Engineer: The target is a YceI family protein from Cryomorphaceae, possibly a single domain of it: MKTILTTITAALIAVSTFAGNGDTEKTTHTVNTEKSTIFWTGKKVTGMHTGTLMLKDGTVTVKDGIPVEAMMTMNMTTIEVTDIQDAEMNGKLKGHLHSPDFFSTEENPEGVFKSTSFTPIEGAKDRMPNYTVKGMLTLKGITHEVEFPAFVAVRDNGIVANGKITIDRSKWDIKYGSSSFFEGLGDKVIYDDIDMNFVLSTK

The starting nanobody, numbered sequentially along its chain, is: QVQLQESGGGLVQAGGSLRLSCAASGSLSEFDIMGWYRQAPGKQRELVAVIQDEETLYADSVKGRFTISRDNAKNTVYLQMDSLRPEDTAVYYCNAGKPYNPGNQYWGQGTQVTVSS

Computed backbone of the complex, before any changes:
């Protein structure tokens, strides 16, 4: 029996000889998707709705106790509505949010956030935002920069964070009910701003 | 099946304080996320505060004035409301569940909070 030896070990060994981690004291923490939640809020002229969205996976990388990278994959198929108790009405809004009118989650099941910078906020008080975070957010295959304040704490047992990202959905081609794309909507207008408040923990 | 019951609502003058309690008939340790929502007359129900594990999240309108906490030994979630304003007038609802399993979410019946000027 002849063993075909595929020797890419030189390239893999070269990656390993970078000390594996690349930089001194960098530690990458895996997001705990069961202990991390995004709370979305959407508003319209006649009211508002709120619900949840879960992460599929993600990482937060720290160096010397300072966050240097965050990468998050959102599971867009987990969009739920929480403020509507009537099951039929809840299901109608949920179905609409998953449809091509909004997030088209069957064709676009993942959202992606990749950080580009963490800038410390001077004089941040305890439990208040301590970083301005910038990064690239991809929804429906369209990528735009977002910037938001966040609280990030590196603890002995992992990293916790919370914050609020406000996006203009029209930048991601989410047009239904938008006065940025349609005229004469009257009280059928759905505002373009979507708030995403998040609570995040790592393993 | 878990039942949630709010208490501690009432009439209070602006600038005053109230502490809401939400007692659970089952163990709160079964829930990853608990929160408070509110609904003012003629408005939609809105998120007020959430606690997930030890992490908290607050609506902008209440941040710095309200504090959510949980006591698993007493199967109770609290909302401490300080510096109350007339716009905080609403029915406050307790919520508990697992967001990744929407069939396992529970709501209380609500408690009225009225803030007079």
């Amino acid at each position: 029996m002849k063993t075909i030896l595929t020797t890419i070990t030189a390239a893999l060994i070269a990656v390993s000889t970078f000390a594996g981690n690349g930089d001194t004291e960098k530690t990458t923490h895996t997001v705990n998707t069961e202990k991390s939640t995004i709370f979305w809020t959407g508003k319209k002229v006649t009211g508002m709705h709120t619900g949840t969205l879960m992460l599929k996976d993600g990482t937060v990388t720290v160096k010397d106790g300072i966050p240097v990278e965050a990468m998050m994959t959102m599971n867009m198929t987990t969009i739920e509505v929480t403020d509507i108790q009537d099951a039929e009405m809840n299901g109608k809004l949920k179905g609409h949010l998953h449809s091509p009118d909004f997030f088209s989650t069957e064709e676009n099941p993942e959202g992606v956030f990749k950080s580009t910078s963490f800038t410390p906020i001077e004089g941040a008080k305890d439990r208040m935002p301590n970083y301005t975070v910038k990064g690239m957010l991809t929804l429906k295959g369209i990528t735009h920069e977002v910037e938001f304040p966040a609280f990030v704490a590196v603890r002995d047992n992992g990293i916790v964070a919370n914050g609020k990202i406000t996006i203009d959905r029209s930048k991601w081609d989410i047009k239904y009910g938008s006065s940025s794309f349609f005229e004469g909507l009257g009280d059928k207008v759905i505002y373009d701003d979507i708030d995403m408040n998040f609570v995040l923990s790592t393993k | 099946q878990v039942q949630l019951q709010e208490s501690g609502g009432g009439l209070v003058q602006a600038g005053g304080s109230l502490r809401l309690s939400c007692a659970a008939s089952g163990s709160l340790s079964e829930f990853d996320i608990m929160g408070w929502y509110r609904q003012a007359p003629g408005k939609q129900r809105e998120l007020v505060a959430v606690i997930q594990d030890e992490e908290t999240l607050y609506a902008d309108s209440v941040k710095g004035r309200f504090t959510i906490s949980r006591d698993n030994a007493k199967n109770t979630v609290y909302l401490q409301m300080d510096s109350l304003r007339p716009e905080d007038t609403a029915v406050y609802y307790c919520n508990a569940g697992k967001p990744y399993n929407p069939g396992n979410q529970y709501w209380g019946q609500g408690t009225q909070v009225t803030v007079s000027s």

Analyst: All structures and outcomes here are computed predictions, not laboratory measurements.

Engineer: The first candidate has phenylalanine in place of Gly97 and arginine in place of Tyr100, both in the binder's CDR3. How does it fare?

Analyst: It outperforms the starting design in silico and becomes the reference, which subsequent mutations build on. The contacts don't explain why: Tyr100 lay against the target's Glu34 and Met54, while neither new side chain touches the target consistently.

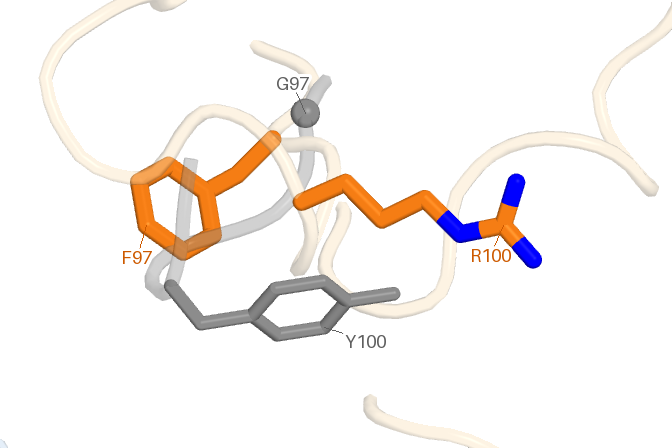
Arg100 and Phe97 are shown with the old binder overlaid on the new pose, old side chains gray and new ones orange; target residues, blue in these close-ups, are too distant to appear. Each close-up shows one of several predicted models, with close polar atoms joined by dashes; the description keeps to bonds found in a majority of the models.

Engineer: What about isoleucine in place of Thr56 and phenylalanine in place of Leu57, in CDR2?

Analyst: That scores below the reference. Leu57 nestles against the target's Phe39, Asn197, Phe198 and Val199, whereas Phe57 keeps only Phe39 and Asn197. Position 56 merely grazes the target either way. The rigid ring may fit this strand surface less well, though the mutations aren't separated.

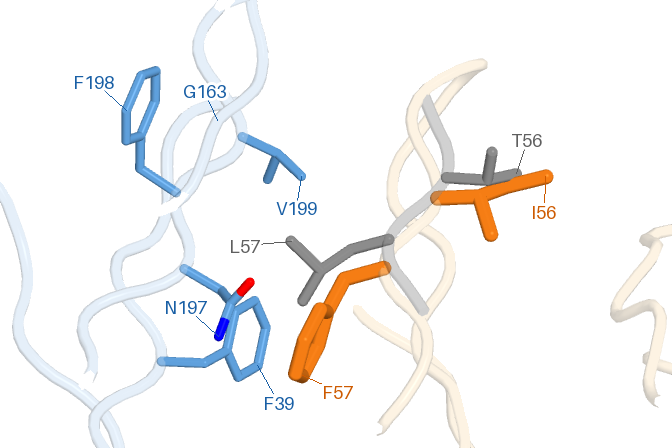
Phe57 and Ile56 appear with target residues Phe39, Gly163 and Asn197 to Val199.

Engineer: Suppose we put asparagine in place of Asp32, in CDR1, and aspartate in place of Leu57.

Analyst: The modelled interface deteriorates sharply, with no reliable binding pose. Asn32 removes a negative charge near the target's Glu34, but Asp57 brings one to the largely hydrophobic patch that leucine covered. I suspect the latter, since burying a charge is costly.

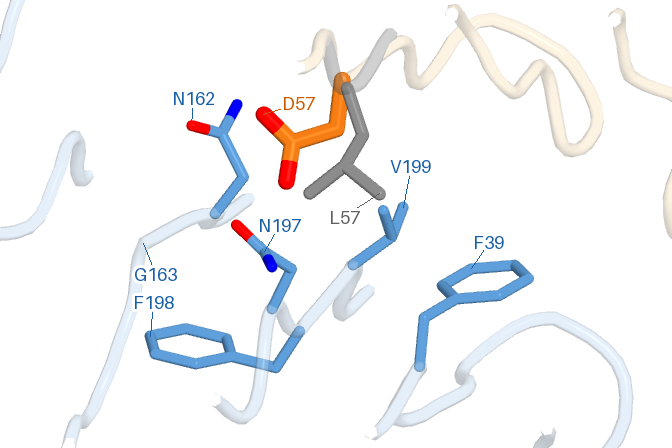
Asp57 is shown with the target's Phe39, Asn162, Gly163 and Asn197 to Val199.

Engineer: And tyrosine in place of Gln52, in CDR2?

Analyst: It underperforms in silico. Gln52 hydrogen-bonds to the target's Thr37 and Glu34 backbone and rests against Lys35. Tyrosine instead bonds to Asn162 and the Ala161 backbone, while binder Ile33 loses target Phe39. The new bonds apparently don't make up for what the slimmer amide provides.

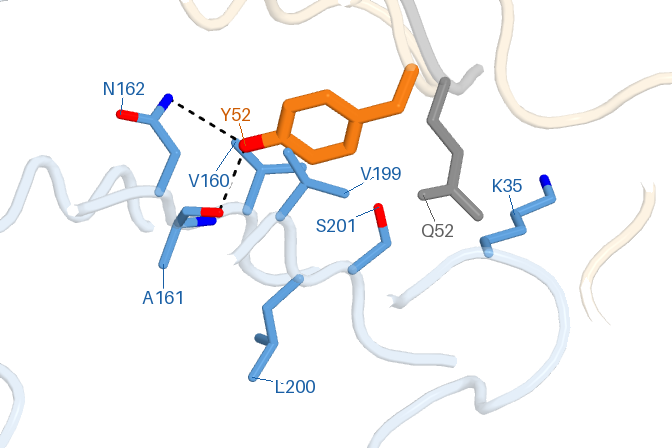
Tyr52 is drawn with target residues including Lys35, Ala161, Asn162 and Val199.

Engineer: Staying in CDR2, what do isoleucine in place of Val50 and lysine in place of Asp53 do?

Analyst: They are predicted to weaken binding greatly. Either residue at 50 contacts the target's Phe39, but Lys53 loses the salt bridge Asp53 made with target Lys35, although binder Asp32 picks one up. Charge repulsion is plausible, as is crowding by the larger isoleucine.

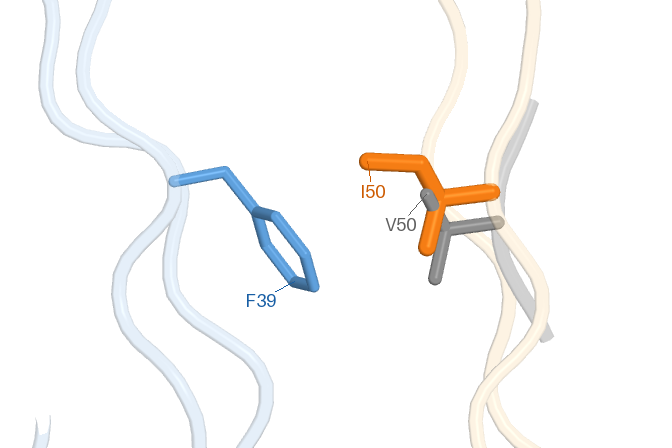
Ile50 is shown beside the target's Phe39.

Engineer: How about phenylalanine in place of Ile33, in CDR1, with aspartate in place of Val50?

Analyst: This candidate scores far below the reference and finds no dependable pose. Both original side chains lean on the target's Phe39, and Ile33 also meets Thr37. Added bulk or a charge beside that aromatic ring could each be responsible.

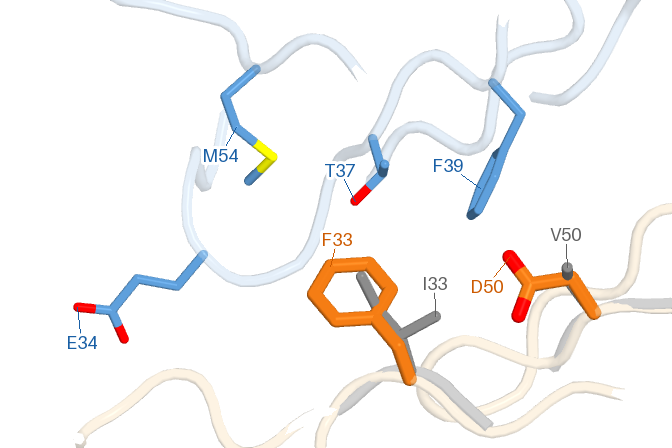
Phe33 and Asp50, overlaid on the earlier pose, appear with target Glu34, Thr37, Phe39 and Met54.

Engineer: Take isoleucine in place of Leu57 and, in CDR3, arginine in place of Pro99.

Analyst: The modelled interface improves, making this the new reference. Proline only brushed the target's Glu34. Arginine, long and rich in hydrogen-bond donors, bonds to the backbone of target Thr33, Glu34 and Ser36 and lies along Glu34 and Met54. Ile57 keeps leucine's contacts except Phe198. Arginine looks like the main contributor, but this pair alone can't establish that.

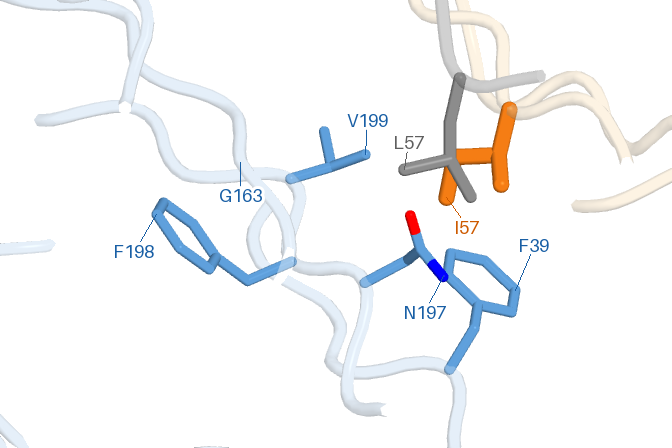
Ile57 is drawn with target Phe39, Gly163 and Asn197 to Val199.

Engineer: What happens with leucine in place of Phe97 and tryptophan in place of Arg100?

Analyst: They are predicted to destabilize the complex substantially. In this reference, Phe97 spans the target's Thr52 and Thr82, and Arg100 forms a salt bridge with Glu34. Leucine reaches only Thr82, and neutral tryptophan makes no lasting contact. Both losses may matter.

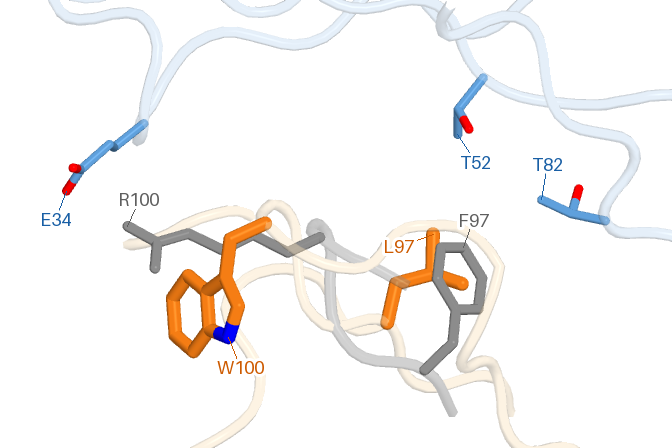
Leu97 and Trp100 appear with target Glu34, Thr52 and Thr82.

Engineer: And leucine in place of Phe97 with lysine in place of Arg99?

Analyst: That pair underperforms the reference in silico. Leu97 again misses the target's Thr52, and lysine just skims Glu34, making none of arginine's backbone bonds. Positive charge alone seems a poor substitute for the branched guanidinium group, though leucine may share the blame.

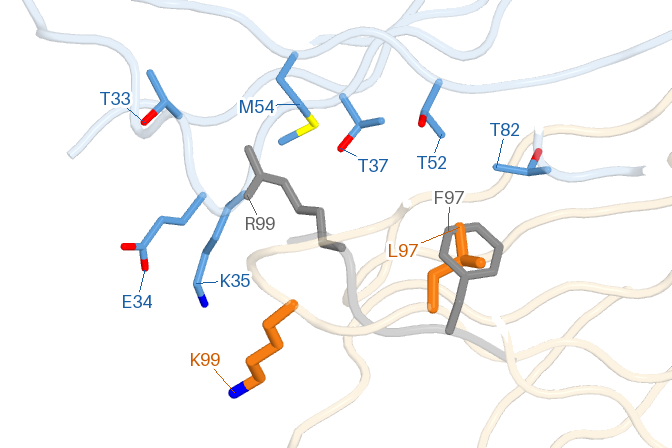
Lys99 and Leu97 are shown with target residues including Glu34, Thr52, Met54 and Thr82.

Engineer: What about just leucine in place of Arg99?

Analyst: Predicted binding weakens. Leucine rests against the target's Glu34, Thr37 and Met54, but its side chain cannot hydrogen-bond to the loop backbone. This suggests that filling the space is not enough.

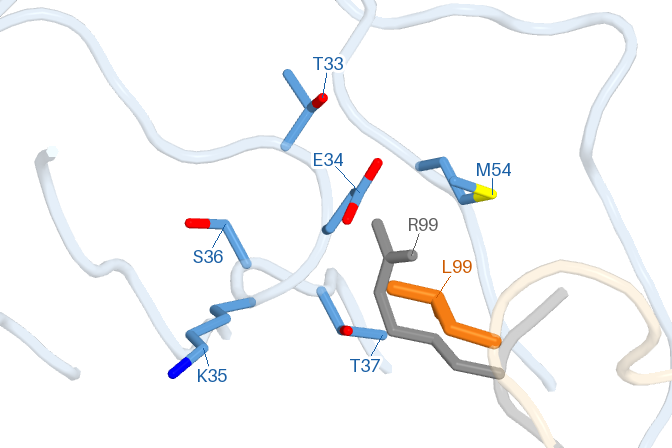
Leu99 is drawn with target Thr33 to Thr37 and Met54.

Engineer: Back in CDR1, how does histidine in place of Ile33 do?

Analyst: It scores well below the reference, a large drop. Histidine still meets the target's Phe39 and adds Thr37, but elsewhere binder Asn95 loses its hydrogen bond to the target's Thr82 backbone, and framework Tyr37 and Leu47 lose target Asp83 and Thr50. A differently shaped side chain may shift how the whole binder sits.

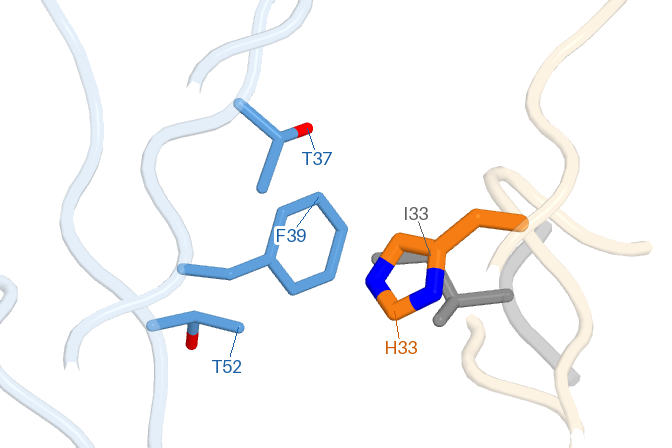
His33 appears with target Thr37, Phe39 and Thr52.

Engineer: In CDR2, consider isoleucine in place of Glu55 and leucine in place of Ile57.

Analyst: The modelled interface deteriorates. Leu57 touches the same target residues as Ile57. Ile55 stays against the target's Val199 but gives up glutamate's hydrogen bond to Asn162 and gains nothing, which makes it the likelier cause.

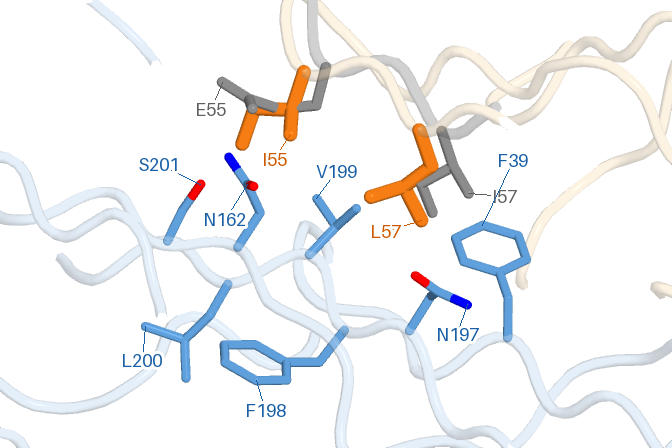
Ile55 and Leu57 are shown with target residues including Phe39, Asn162, Asn197 and Val199.

Engineer: What if we restore proline in place of Arg99?

Analyst: That underperforms in silico. Proline retains only the target's Met54, and the backbone bonds to Thr33, Glu34 and Ser36 disappear. Since Ile57 is still present, this supports Arg99 as a contributor to the earlier gain.

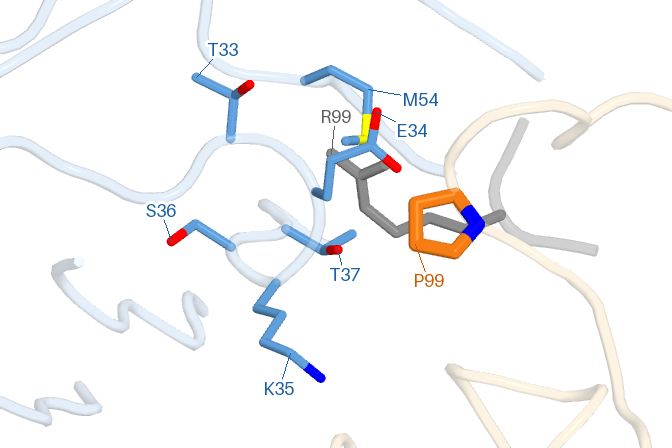
Pro99 is drawn with target Thr33 to Thr37 and Met54.

Engineer: How about tyrosine in place of Gln52, now with glycine in place of Gln105 in CDR3?

Analyst: Binding is predicted to weaken severely. Tyr52 lies against the target's Lys35, Thr37, Phe39 and Val199, but lacks glutamine's hydrogen bonds to Thr37 and the Lys35 backbone. Glycine forfeits Gln105's bond to the target's Val81 backbone and its contact with Thr82. Removing polar anchors from separate loops probably compounds the cost.

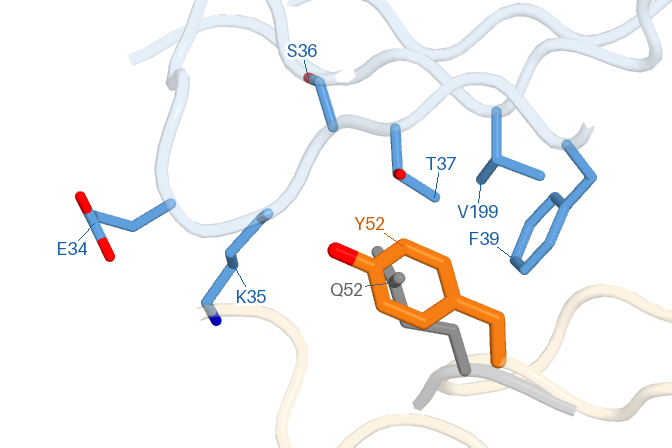
Tyr52 appears with target Glu34 to Thr37, Phe39 and Val199.

Engineer: And leucine in place of Ile33?

Analyst: It falls far below the reference in silico, despite leucine being an isomer of isoleucine. Contact with the target's Phe39 persists, yet binder Phe97 loses target Thr52, and binder Asn95 loses its bond to Thr82. As with histidine, I infer that exact shape matters here.

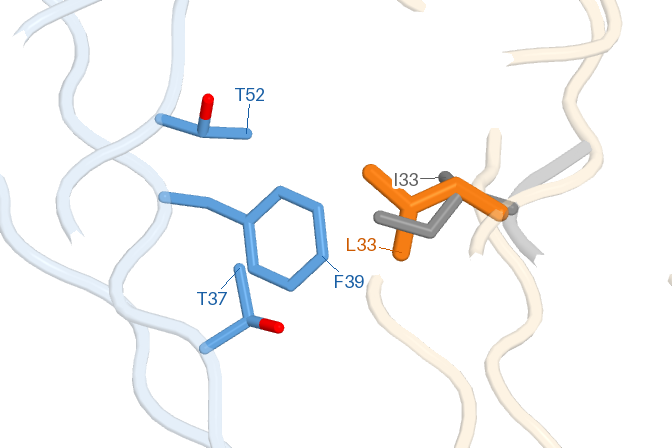
Leu33 is shown with target Thr37, Phe39 and Thr52.

Engineer: Suppose leucine in place of Ile33 comes with arginine in place of Asp53.

Analyst: Again the complex is predicted to be strongly destabilized. Leu33 touches the target's Phe39 and Thr52, and binder Asn95's bond is lost once more. Old and new residues at 53 only graze target Lys35. Leucine alone causes a large drop, so this says little about arginine.

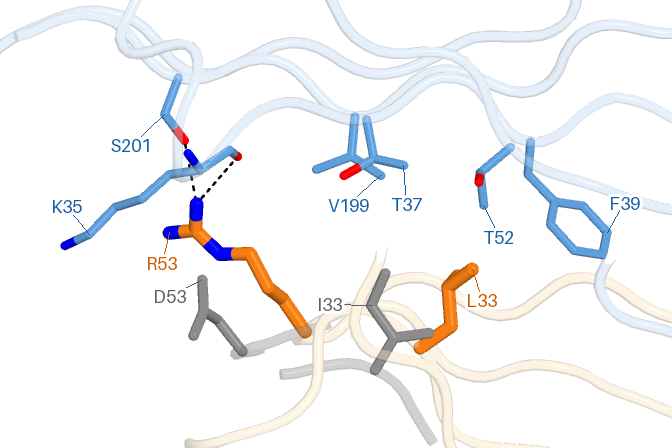
Leu33 and Arg53 appear with target residues including Lys35, Thr37, Phe39 and Thr52.

Engineer: What does tyrosine in place of Glu55 do?

Analyst: It is predicted to strengthen binding and becomes the reference. Glutamate hydrogen-bonded to the target's Asn162 and touched Val199. Tyrosine spreads across Phe39, Asn162, Phe198 and Val199, while binder Ile57 cedes Val199. The broad ring seems to cover enough surface to repay the lost bond, which isoleucine at 55 apparently could not.

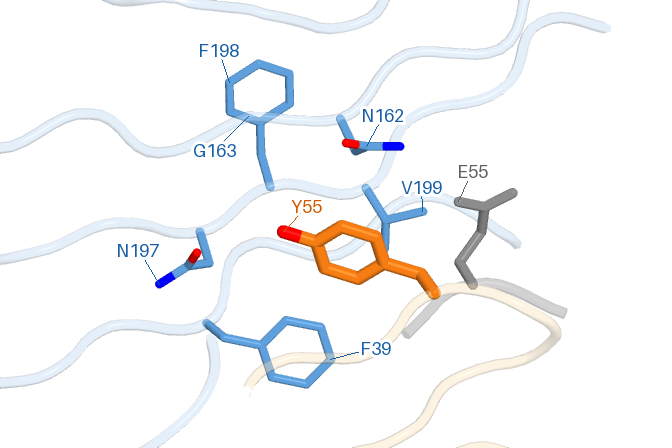
Tyr55 is drawn with target Phe39, Asn162, Gly163 and Asn197 to Val199.

Engineer: And isoleucine in place of Leu28, in CDR1?

Analyst: It scores about level with the reference, so Leu28 stays. Neither side chain keeps in touch with the target, which fits the lack of change.

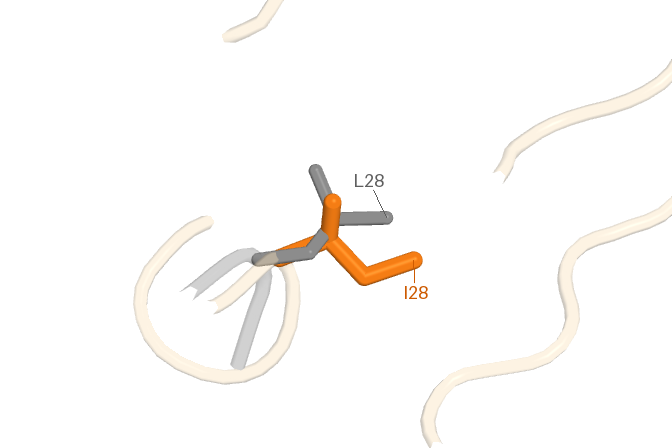
Ile28 is shown with no target residue near enough to draw.

Engineer: Which design is best overall?

Analyst: The one carrying Tyr55, Ile57, Phe97, Arg99 and Arg100. It far outperforms the start in silico, with a confidently modelled interface. Its sequence is: QVQLQESGGGLVQAGGSLRLSCAASGSLSEFDIMGWYRQAPGKQRELVAVIQDEYTIYADSVKGRFTISRDNAKNTVYLQMDSLRPEDTAVYYCNAFKRRNPGNQYWGQGTQVTVSS

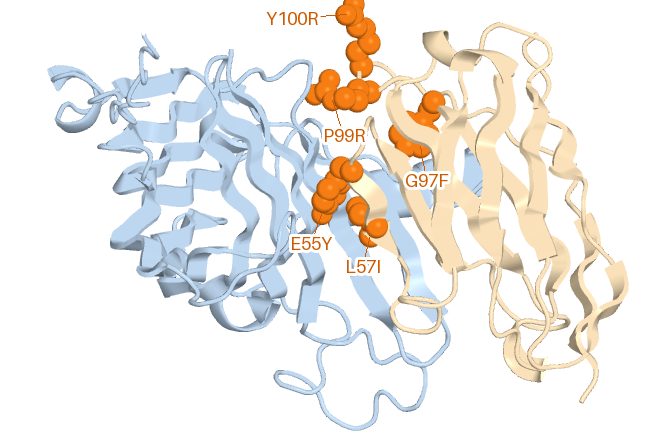
The final complex has the target in pale blue, the binder in pale orange and the changed side chains as orange spheres.

Engineer: So what does this target want from a binder?

Analyst: The predictions favor hydrophobic cover for the target's Phe39 and neighboring strands, supplied by binder Ile33, Val50, Tyr55 and Ile57. Position 33 seems to need isoleucine's particular shape, 55 a broad ring, and 57 an aliphatic side chain.

Around that patch, they favor polar anchors. Binder Arg99 bonds to the backbone of the target's Thr33 to Ser36 loop, Gln52 to Thr37 and the Lys35 backbone, and Arg100 pairs with Glu34. Binder Asn95 and Gln105 hold the target's Thr82 and Val81 backbone, while Phe97 spans Thr52 and Thr82.

They argue against leucine or histidine at 33, tyrosine at 52, and replacing Arg99. Less certainly, since these mutations come only in pairs, they discourage aspartate at 50 or 57, phenylalanine at 33 or 57, a smaller residue at 97, and removing the side chains of Arg100 or Gln105.